# Side-chain swaps in a minibinder against DinB

This site on the bacterial damage-inducible protein DinB posed a problem of mixed chemistry. Tryptophans, leucines and valines lay close to a pair of histidines, with polar and charged loops nearby. A binder covering such a surface has to bury nonpolar groups while compensating the polar ones for the water they lose.

Target sequence: MTITELFTNLLESEAAVSRRVLERVPEGRQDWKPHERSMPMGYLATLVATMPGWIAMMIRQDSLDLNPPGGGGYKPPATNTNRELLAAADAAAAQARDALRSTSDKHLETKWQLLVGGRVVDENPRQVAIASTFTHLGHHRGQLTVYLRLNGAMVPSVYGPSADDRTFG

Starting minibinder, 82 residues: GLEEFARQFRAFSFEGLMGLVEFMQFVEENGLDKDSLSEENKKKVEAKISSLPPSVQDMLRSFLAEEGTLKALFDFVEEILQ

The predicted pose of the binder on its target:
């Protein structure tokens, strides 16, 4: 199994699981948070929905400047409704899928840089940055399932049955 | 101190750096006085901080409490990027 095949298979399973979780995010609760120091639900859900799009950028570009001197930079899409949230998730997963289909293990061994204001703040082989993105996605999605529980939403199965869902995702 | 803040900055993940940049852009886009904050603008700043990832919230609150101004924050980030 190549690294590109591994990441493609992982993307398909992770995107499907994420979509099931995102479907349960209630309308009108974007500003709710479980604690003063926690992320609001809308911010966390948007992060979970859009993180697959980072994989596409890590493949298609040599770098990303979060605050380029000329303005612009990366801005997550607005997700003010559940419909917008799911559309963002579907778009991000599609971009990641297309990028993984068009790349190679040799390309994934090359360096990718994160910049702020034209200055390099991090540099890794693309495959390391992509692997880190998958682990961070799992982390934040786990946080989101707790938010769902605390809001009385159905918590779907993720990596096995939940109290509300006896399926194995 | 500044050494502790440098350590926090260098430990930021991708999403942490996004949150810090989002805050700095908020300051610029709203034309906030970096040298002093009115009570009204302190409320806007706190509301914005509260919307960010936990590590960014903690760093920003501690920094502003110890170093006092948004200008000090922007100067710190500029220096650390060199």
């Amino acid at each position: 199994m190549t690294i590109t095949e591994l990441f493609t298979n992982l993307l398909e399973s992770e995107a499907a699981v994420s979509r099931r979780v995102l479907e349960r995010v209630p309308e009108g609760r974007q500003d709710w948070k479980p604690h003063e120091r926690s992320m609001p639900m809308g911010y966390l859900a948007t992060l979970v929905a859009t993180m697959p799009g980072w994989i596409a950028m890590m493949i298609r570009q040599d770098s990303l400047d979060l605050n380029p001197p000329g303005g612009g930079g990366y801005k997550p899409p607005a997700t003010n409704t559940n419909r917008e949230l799911l559309a963002a998730a579907d778009a991000a997963a599609a971009q990641a899928r297309d990028a993984l289909r068009s790349t190679s293990d040799k390309h994934l061994e090359t360096k990718w840089q994160l910049l702020v204001g034209g200055r390099v703040v991090d540099e890794n082989p693309r495959q390391v940055a992509i692997a880190s993105t998958f682990t961070h996605l799992g982390h934040h999605r786990g946080q989101l399932t707790v938010y769902l529980r605390l809001n009385g939403a159905m918590v779907p199965s993720v990596y096995g049955p939940s109290a509300d869902d006896r399926t194995f995702g | 101190g500044l050494e502790e803040f440098a350590r926090q900055f260098r430990a930021f993940s991708f999403e942490g750096l996004m949150g810090l940049v989002e805050f700095m852009q908020f300051v610029e886009e709203n034309g906030l006085d970096k040298d002093s904050l009115s009570e009204e603008n302190k409320k806007k700043v706190e509301a914005k901080i509260s919307s960010l990832p936990p590590s960014v919230q903690d760093m920003l609150r501690s920094f502003l409490a110890e170093e006092g101004t948004l200008k000090a924050l922007f100067d710190f980030v500029e220096e650390i990027l060199q």

All structures here were predicted, and every verdict on binding was computed from them rather than measured.

At the start, the binder's second helix supplied most of the interface. Its Phe14, Leu17, Met18 and Val21 met largely nonpolar target residues, while its Glu15 faced the target's His136 and His140. Each step altered the binder and was compared with the parent, meaning the best design up to that point.

## Step 1: F14W

With F14W, the design was predicted to bind more weakly, and the parent was retained. Binder Phe14, in helix 2, had nestled among the target's Trp54, Met58, Leu64, Leu66, Trp112 and Leu114. The tryptophan variant could not be placed reliably, so its contacts were unknown. The larger indole ring may have been too bulky for this hydrophobic pocket.

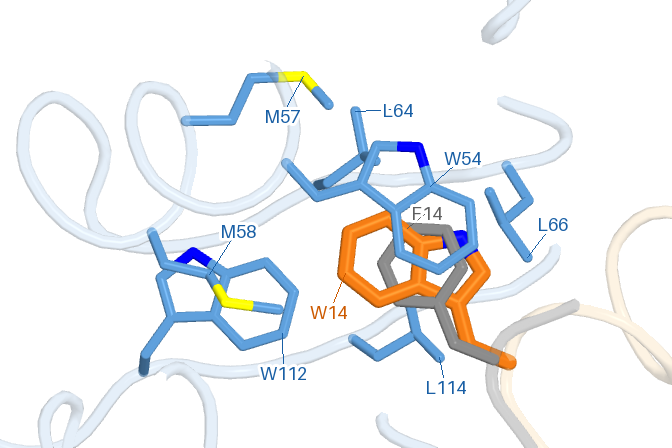
F14W, with the old side chain in gray, the new one in orange and target residues, including Trp54, Leu66 and Trp112, in blue. Each close-up shows one of several predicted models, with close polar atoms joined by dashes; the discussion ignores those that don't recur across predictions.

## Step 2: Q57Y + E78G

Q57Y + E78G was predicted to bind much more weakly and was dropped. In the parent, Gln57 of helix 4 rested against target Arg37, while Glu78 of helix 5 had no lasting contact with DinB. No dependable arrangement emerged for the variant. Tyrosine may have fitted poorly beside the target's polar loop, or glycine may have loosened helix 5.

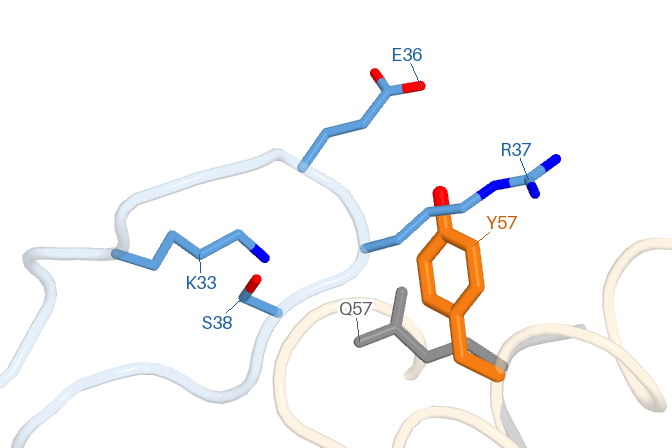
Q57Y beside target Lys33, Glu36, Arg37 and Ser38.

## Step 3: L52S + R61M

The pair L52S + R61M was also predicted to bind far more weakly, leaving the parent in place. The binder's loop residue Leu52 had only grazed target Met39, as Arg61 in helix 4 had grazed target Glu36. Such faint contacts did not explain why the variant lacked a convincing bound position. One or both residues may have supported the binder's own fold.

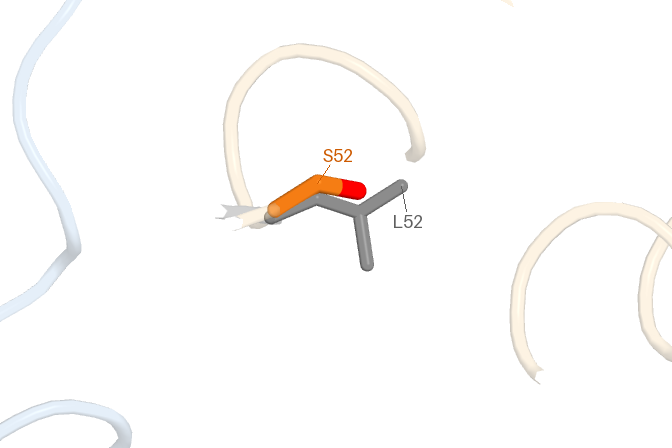
L52S, with no target residue near enough to be drawn.

## Step 4: F14V + M18W

Combining F14V + M18W gave a design predicted to bind much more weakly, and neither swap was kept. Binder Phe14 had occupied the hydrophobic pocket, and Met18, one turn along, had lain against target Trp54, Leu66 and Tyr74. The new complex was too uncertain to interpret. Valine is short and favors helices poorly, while tryptophan might have crowded its neighbors, so either could have been responsible.

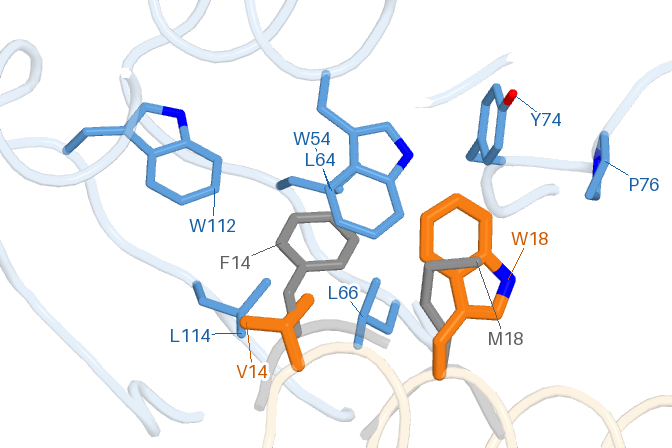
F14V + M18W among target residues including Trp54, Leu66, Tyr74 and Trp112.

## Step 5: E22D + L52M

E22D + L52M was set aside because it was predicted to bind far more weakly. Binder Glu22 in helix 2 had brushed target Tyr43, and binder Leu52 had brushed target Met39. The variant had no trustworthy placement, and those marginal contacts offered little explanation. Both steps that replaced Leu52 fared badly, although neither changed it alone.

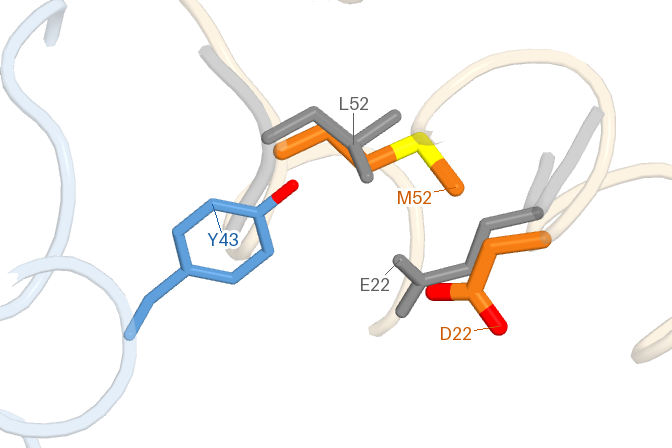
E22D + L52M, shown with target Tyr43.

## Step 6: A11S

The A11S design was predicted to bind more tightly and became the parent. Neither alanine nor serine at this position in helix 1 made a persistent contact with the target, so contacts did not account for the gain. The hydroxyl might have influenced the nearby turn into helix 2.

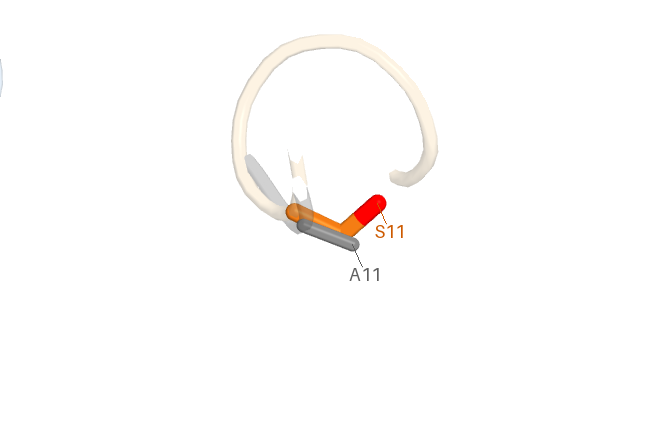
A11S, with no target residue within drawing distance.

## Step 7: S13D + L81P

Adding S13D + L81P produced a binder predicted to bind more weakly, so the A11S parent stayed. In the binder's loop, Asp13 hydrogen-bonded to target His136, which serine had scarcely reached, but binder Glu15 lost its own bond to that histidine. In helix 5, Leu81 had packed against target Val116 and Arg119, whereas proline only skimmed Arg119.

Elsewhere, binder Leu17 and Gln82 gained packing, while Met18 left target Leu66 and Gln57 lost a hydrogen bond to the backbone of target Ser38. Aspartate may simply have traded one bond for another while proline gave up useful nonpolar surface.

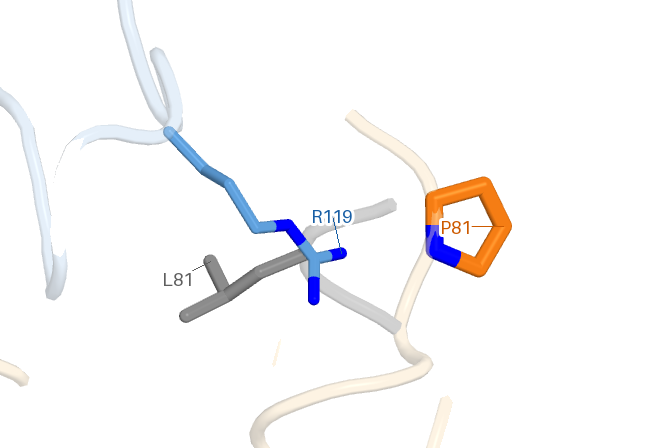
L81P near target Arg119, with the old binder laid onto the new pose.

## Step 8: V21M

V21M was predicted to bind much more weakly and went no further. Methionine in helix 2 met the same target residues as valine: Leu66, Asn67 and Val116. However, binder Met18 lost its packing against target Trp54, and binder Glu22 and Gln57 lost hydrogen bonds to target Tyr43 and the Ser38 backbone, respectively. The longer side chain probably nudged the binder out of position.

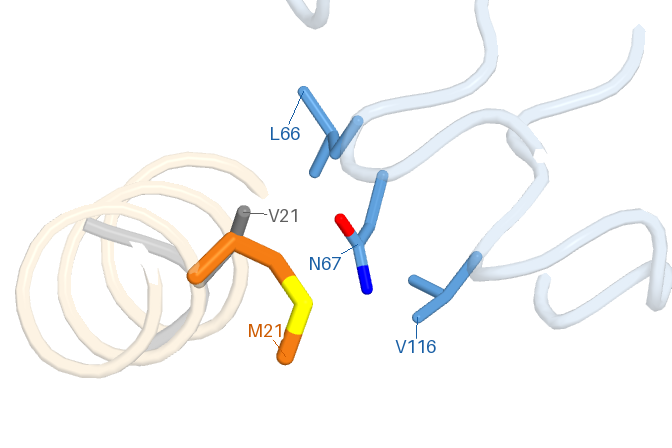
V21M against target Leu66, Asn67 and Val116.

## Step 9: F14M + L17Y

With F14M + L17Y, the binder was predicted to bind more tightly, and both swaps joined A11S in the parent. Met14 reached fewer pocket residues than phenylalanine, retaining target Trp54 and Leu114. Tyr17 kept leucine's contact with target Val121 and extended to Val116. The backbone of binder Gln82 gained a hydrogen bond to target Arg119, though binder Glu15 lost one to His136.

A broad ring may have covered the two strand valines better, and flexible methionine may have adapted to the pocket. Neither swap could be credited separately.

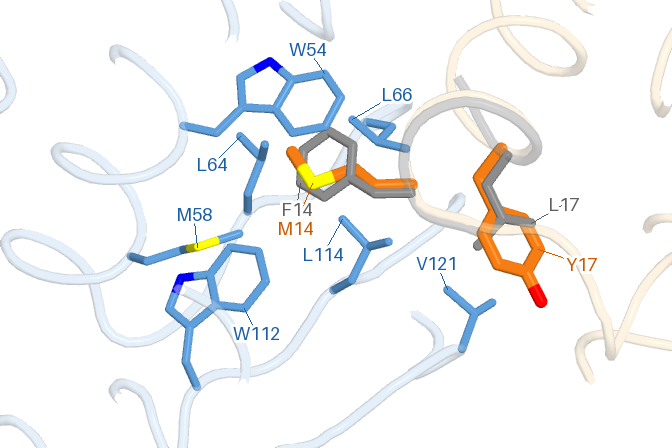
F14M + L17Y with target residues including Trp54, Trp112, Leu114 and Val121.

## Step 10: G19A + N30K

G19A + N30K left predicted binding essentially unchanged and was not adopted. Both positions lay in helix 2, where alanine, like glycine, hardly reached target Tyr43, and neither Asn30 nor Lys30 engaged DinB. Binder Pro53 picked up a contact with target Met39, with no evident benefit.

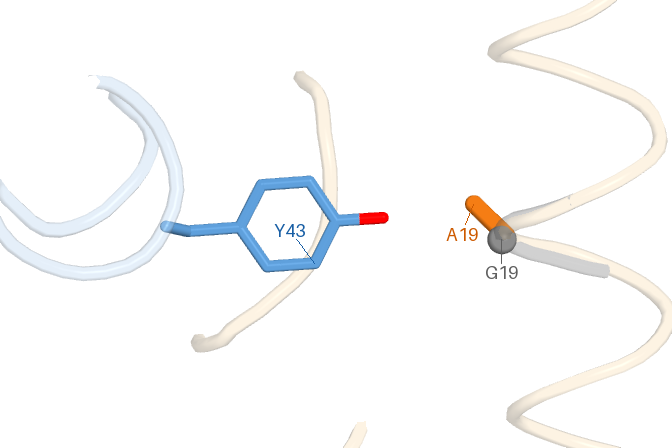
G19A next to target Tyr43.

## Step 11: Q25H + M59F

Q25H + M59F was predicted to bind more tightly, and both swaps were carried forward. His25 in helix 2 preserved glutamine's hydrogen bond to target Asn67. Position 59 in helix 4 had no consistent target contact before or after. Binder Glu22 gained packing against target Pro76, while binder Val21 lost contact with Val116. Histidine may have presented a more rigid bonding partner, or phenylalanine may have firmed up the binder's fold.

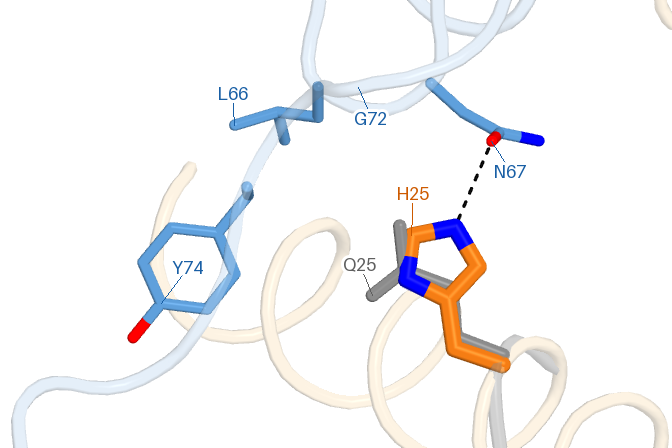
Q25H beside target Leu66, Asn67, Gly72 and Tyr74.

## Step 12: P54Y

After P54Y, the design was predicted to bind more weakly, so proline stayed. At the beginning of helix 4, Pro54 had sat against target Met39, whereas tyrosine lay against Arg37. Binder Tyr17 gained contact with target Leu114, but binder Gln57 lost its bond to the Ser38 backbone. Compact, rigid proline probably helped seat this helix against the target loop.

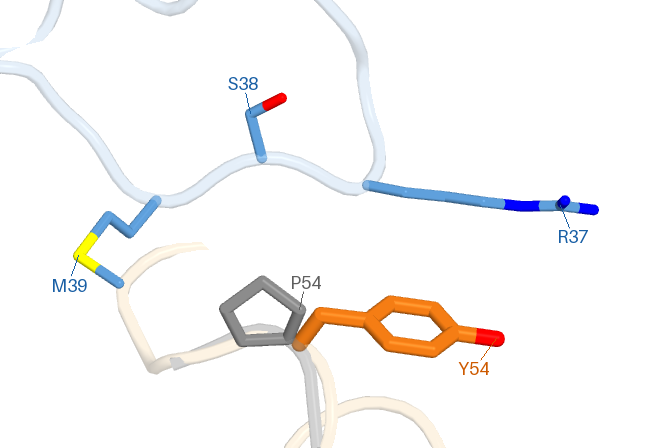
P54Y alongside target Arg37, Ser38 and Met39.

## Step 13: F9L + H25S

The F9L + H25S variant was predicted to bind more weakly and was discarded. Leucine in helix 1 gave up Phe9's glancing contact with target Val121, and Ser25 lacked histidine's hydrogen bond to target Asn67. Binder Leu81 also stopped packing against target Arg119. Serine was plausibly too short to reach Asn67, although F9L may have contributed.

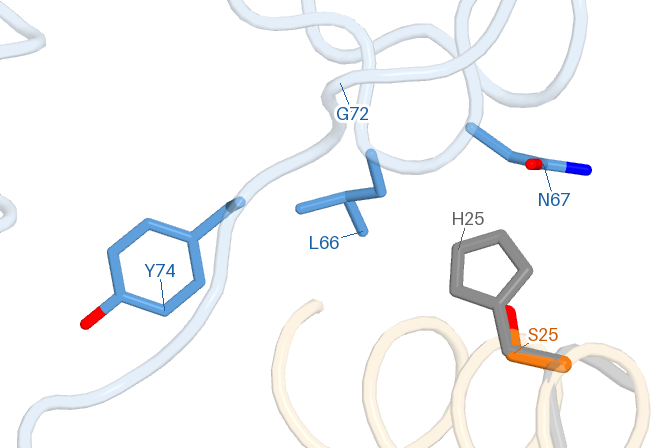
H25S with target Leu66, Asn67, Gly72 and Tyr74.

## Step 14: Y17E

Y17E was predicted to bind far more weakly, and the parent kept its tyrosine. That ring had covered target Val116 and Val121, while glutamate lay against Leu114 and Val121. Binder Val21 regained contact with Val116, which did not rescue the design. The likely cost was removing water from a charged group on a nonpolar patch, together with losing the ring's broad surface.

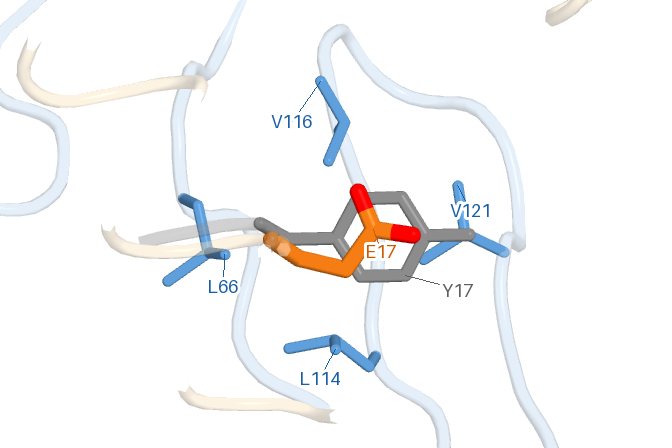
Y17E among target Leu66, Leu114, Val116 and Val121.

## Step 15: E15R

The charge reversal E15R gave a design predicted to bind much more weakly, and it was rejected. In this parent, Glu15 packed against and hydrogen-bonded to both His136 and His140 of the target. Arginine instead lay against target Leu47 and Trp54. New contacts appeared elsewhere, but binder Pro53, Pro54 and Gln57 lost their respective interactions with target Tyr43, Met39 and Ser38. A carboxylate can accept hydrogen bonds from histidines, which arginine's side chain cannot, and this probably helped anchor helix 2.

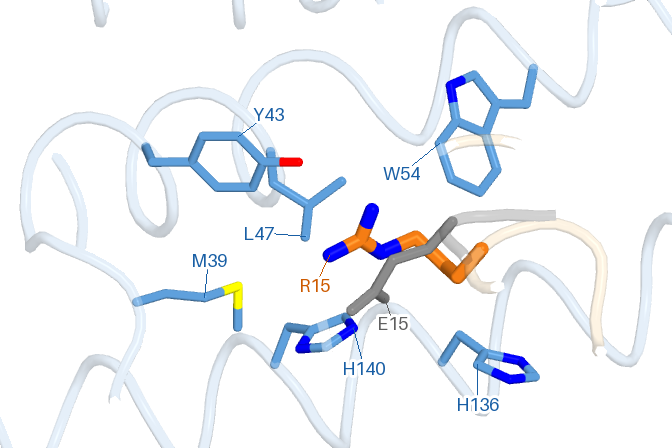
E15R with target residues including Leu47, Trp54, His136 and His140.

## Step 16: E22F + L81Y

E22F + L81Y was predicted to bind far more weakly and did not replace the parent. Phe22 packed against target Tyr43, Tyr74 and Pro76 but lacked glutamate's hydrogen bond to Tyr43. Tyr81 retained packing and a backbone bond with target Arg119 while exchanging Val116 for Val121. Binder Glu15 also lost packing against target His140. Added aromatic surface apparently failed to make up for the disturbed interactions, though each swap's share was unresolved.

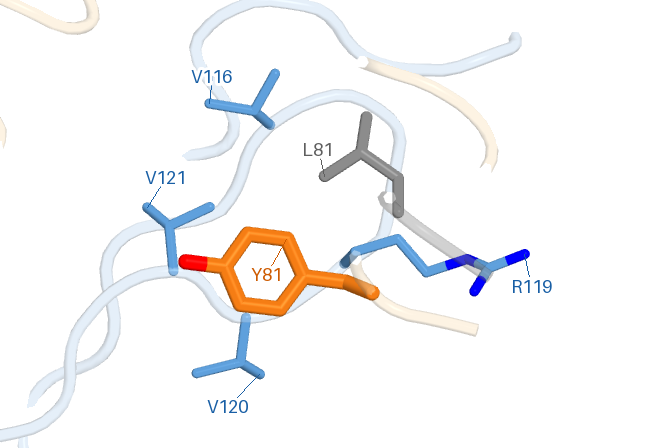
L81Y near target Val116, Arg119, Val120 and Val121.

## Step 17: E22K

With E22K, the binder was predicted to bind more weakly, so glutamate remained. Glu22 had hydrogen-bonded to target Tyr43 and rested on Pro76, whereas lysine made only a faint contact with Tyr43. This single swap suggested that the position benefited from a hydrogen-bond acceptor able to reach the tyrosine, consistent with the paired swaps to shorter aspartate and nonpolar phenylalanine.

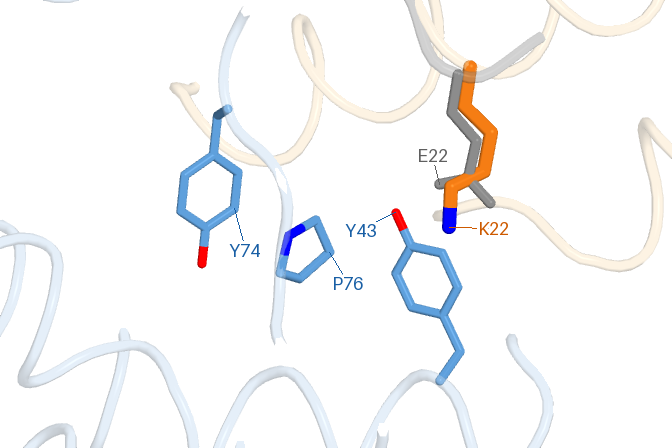
E22K beside target Tyr43, Tyr74 and Pro76.

## A11S + F14M + L17Y + Q25H + M59F

The best design overall carried these five swaps. It was predicted to bind much more tightly than the starting binder, and its interface was modelled with confidence.

Final sequence: GLEEFARQFRSFSMEGYMGLVEFMHFVEENGLDKDSLSEENKKKVEAKISSLPPSVQDFLRSFLAEEGTLKALFDFVEEILQ

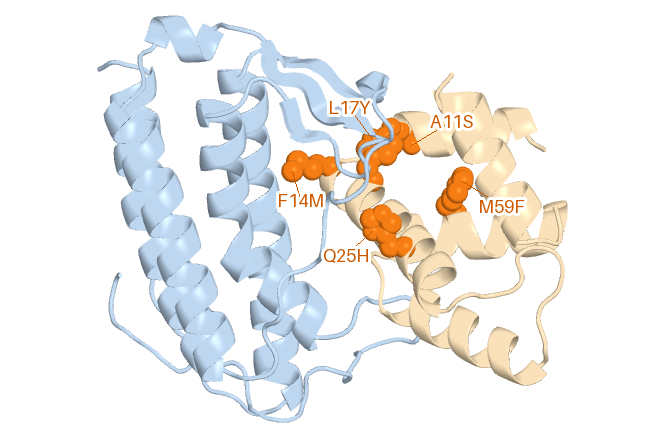
The whole final complex, with the target in pale blue, the binder in pale orange and side chains that differ from the start as orange spheres.

## What DinB asked of a binder

The predictions favored a second helix that combined fitted nonpolar side chains with specific polar partners. Binder Met14 met target Trp54, Trp112 and Leu114 in the final model, Tyr17 covered target Val116 and Val121, and Met18 and compact Val21 lay against target Leu66. Among the binder's polar residues, Glu15 supplied a carboxylate for the two target histidines, Glu22 an acceptor for Tyr43, and His25 a bonding partner for Asn67.

Outside that helix, the favored designs kept binder Pro54 and Gln57 beside target Met39 and Ser38, and binder Leu81 against target Val116 and Arg119. Ser11 was worth retaining despite its lack of a steady contact.

The clearest predicted penalties came from arginine at binder position 15, glutamate at 17 and the longer methionine at 21, followed by tryptophan at 14, lysine at 22 and tyrosine at 54. Paired swaps also argued for caution at Leu52. Overall, the predictions favored covering the nonpolar surface without crowding it, while preserving the hydrogen bonds around it.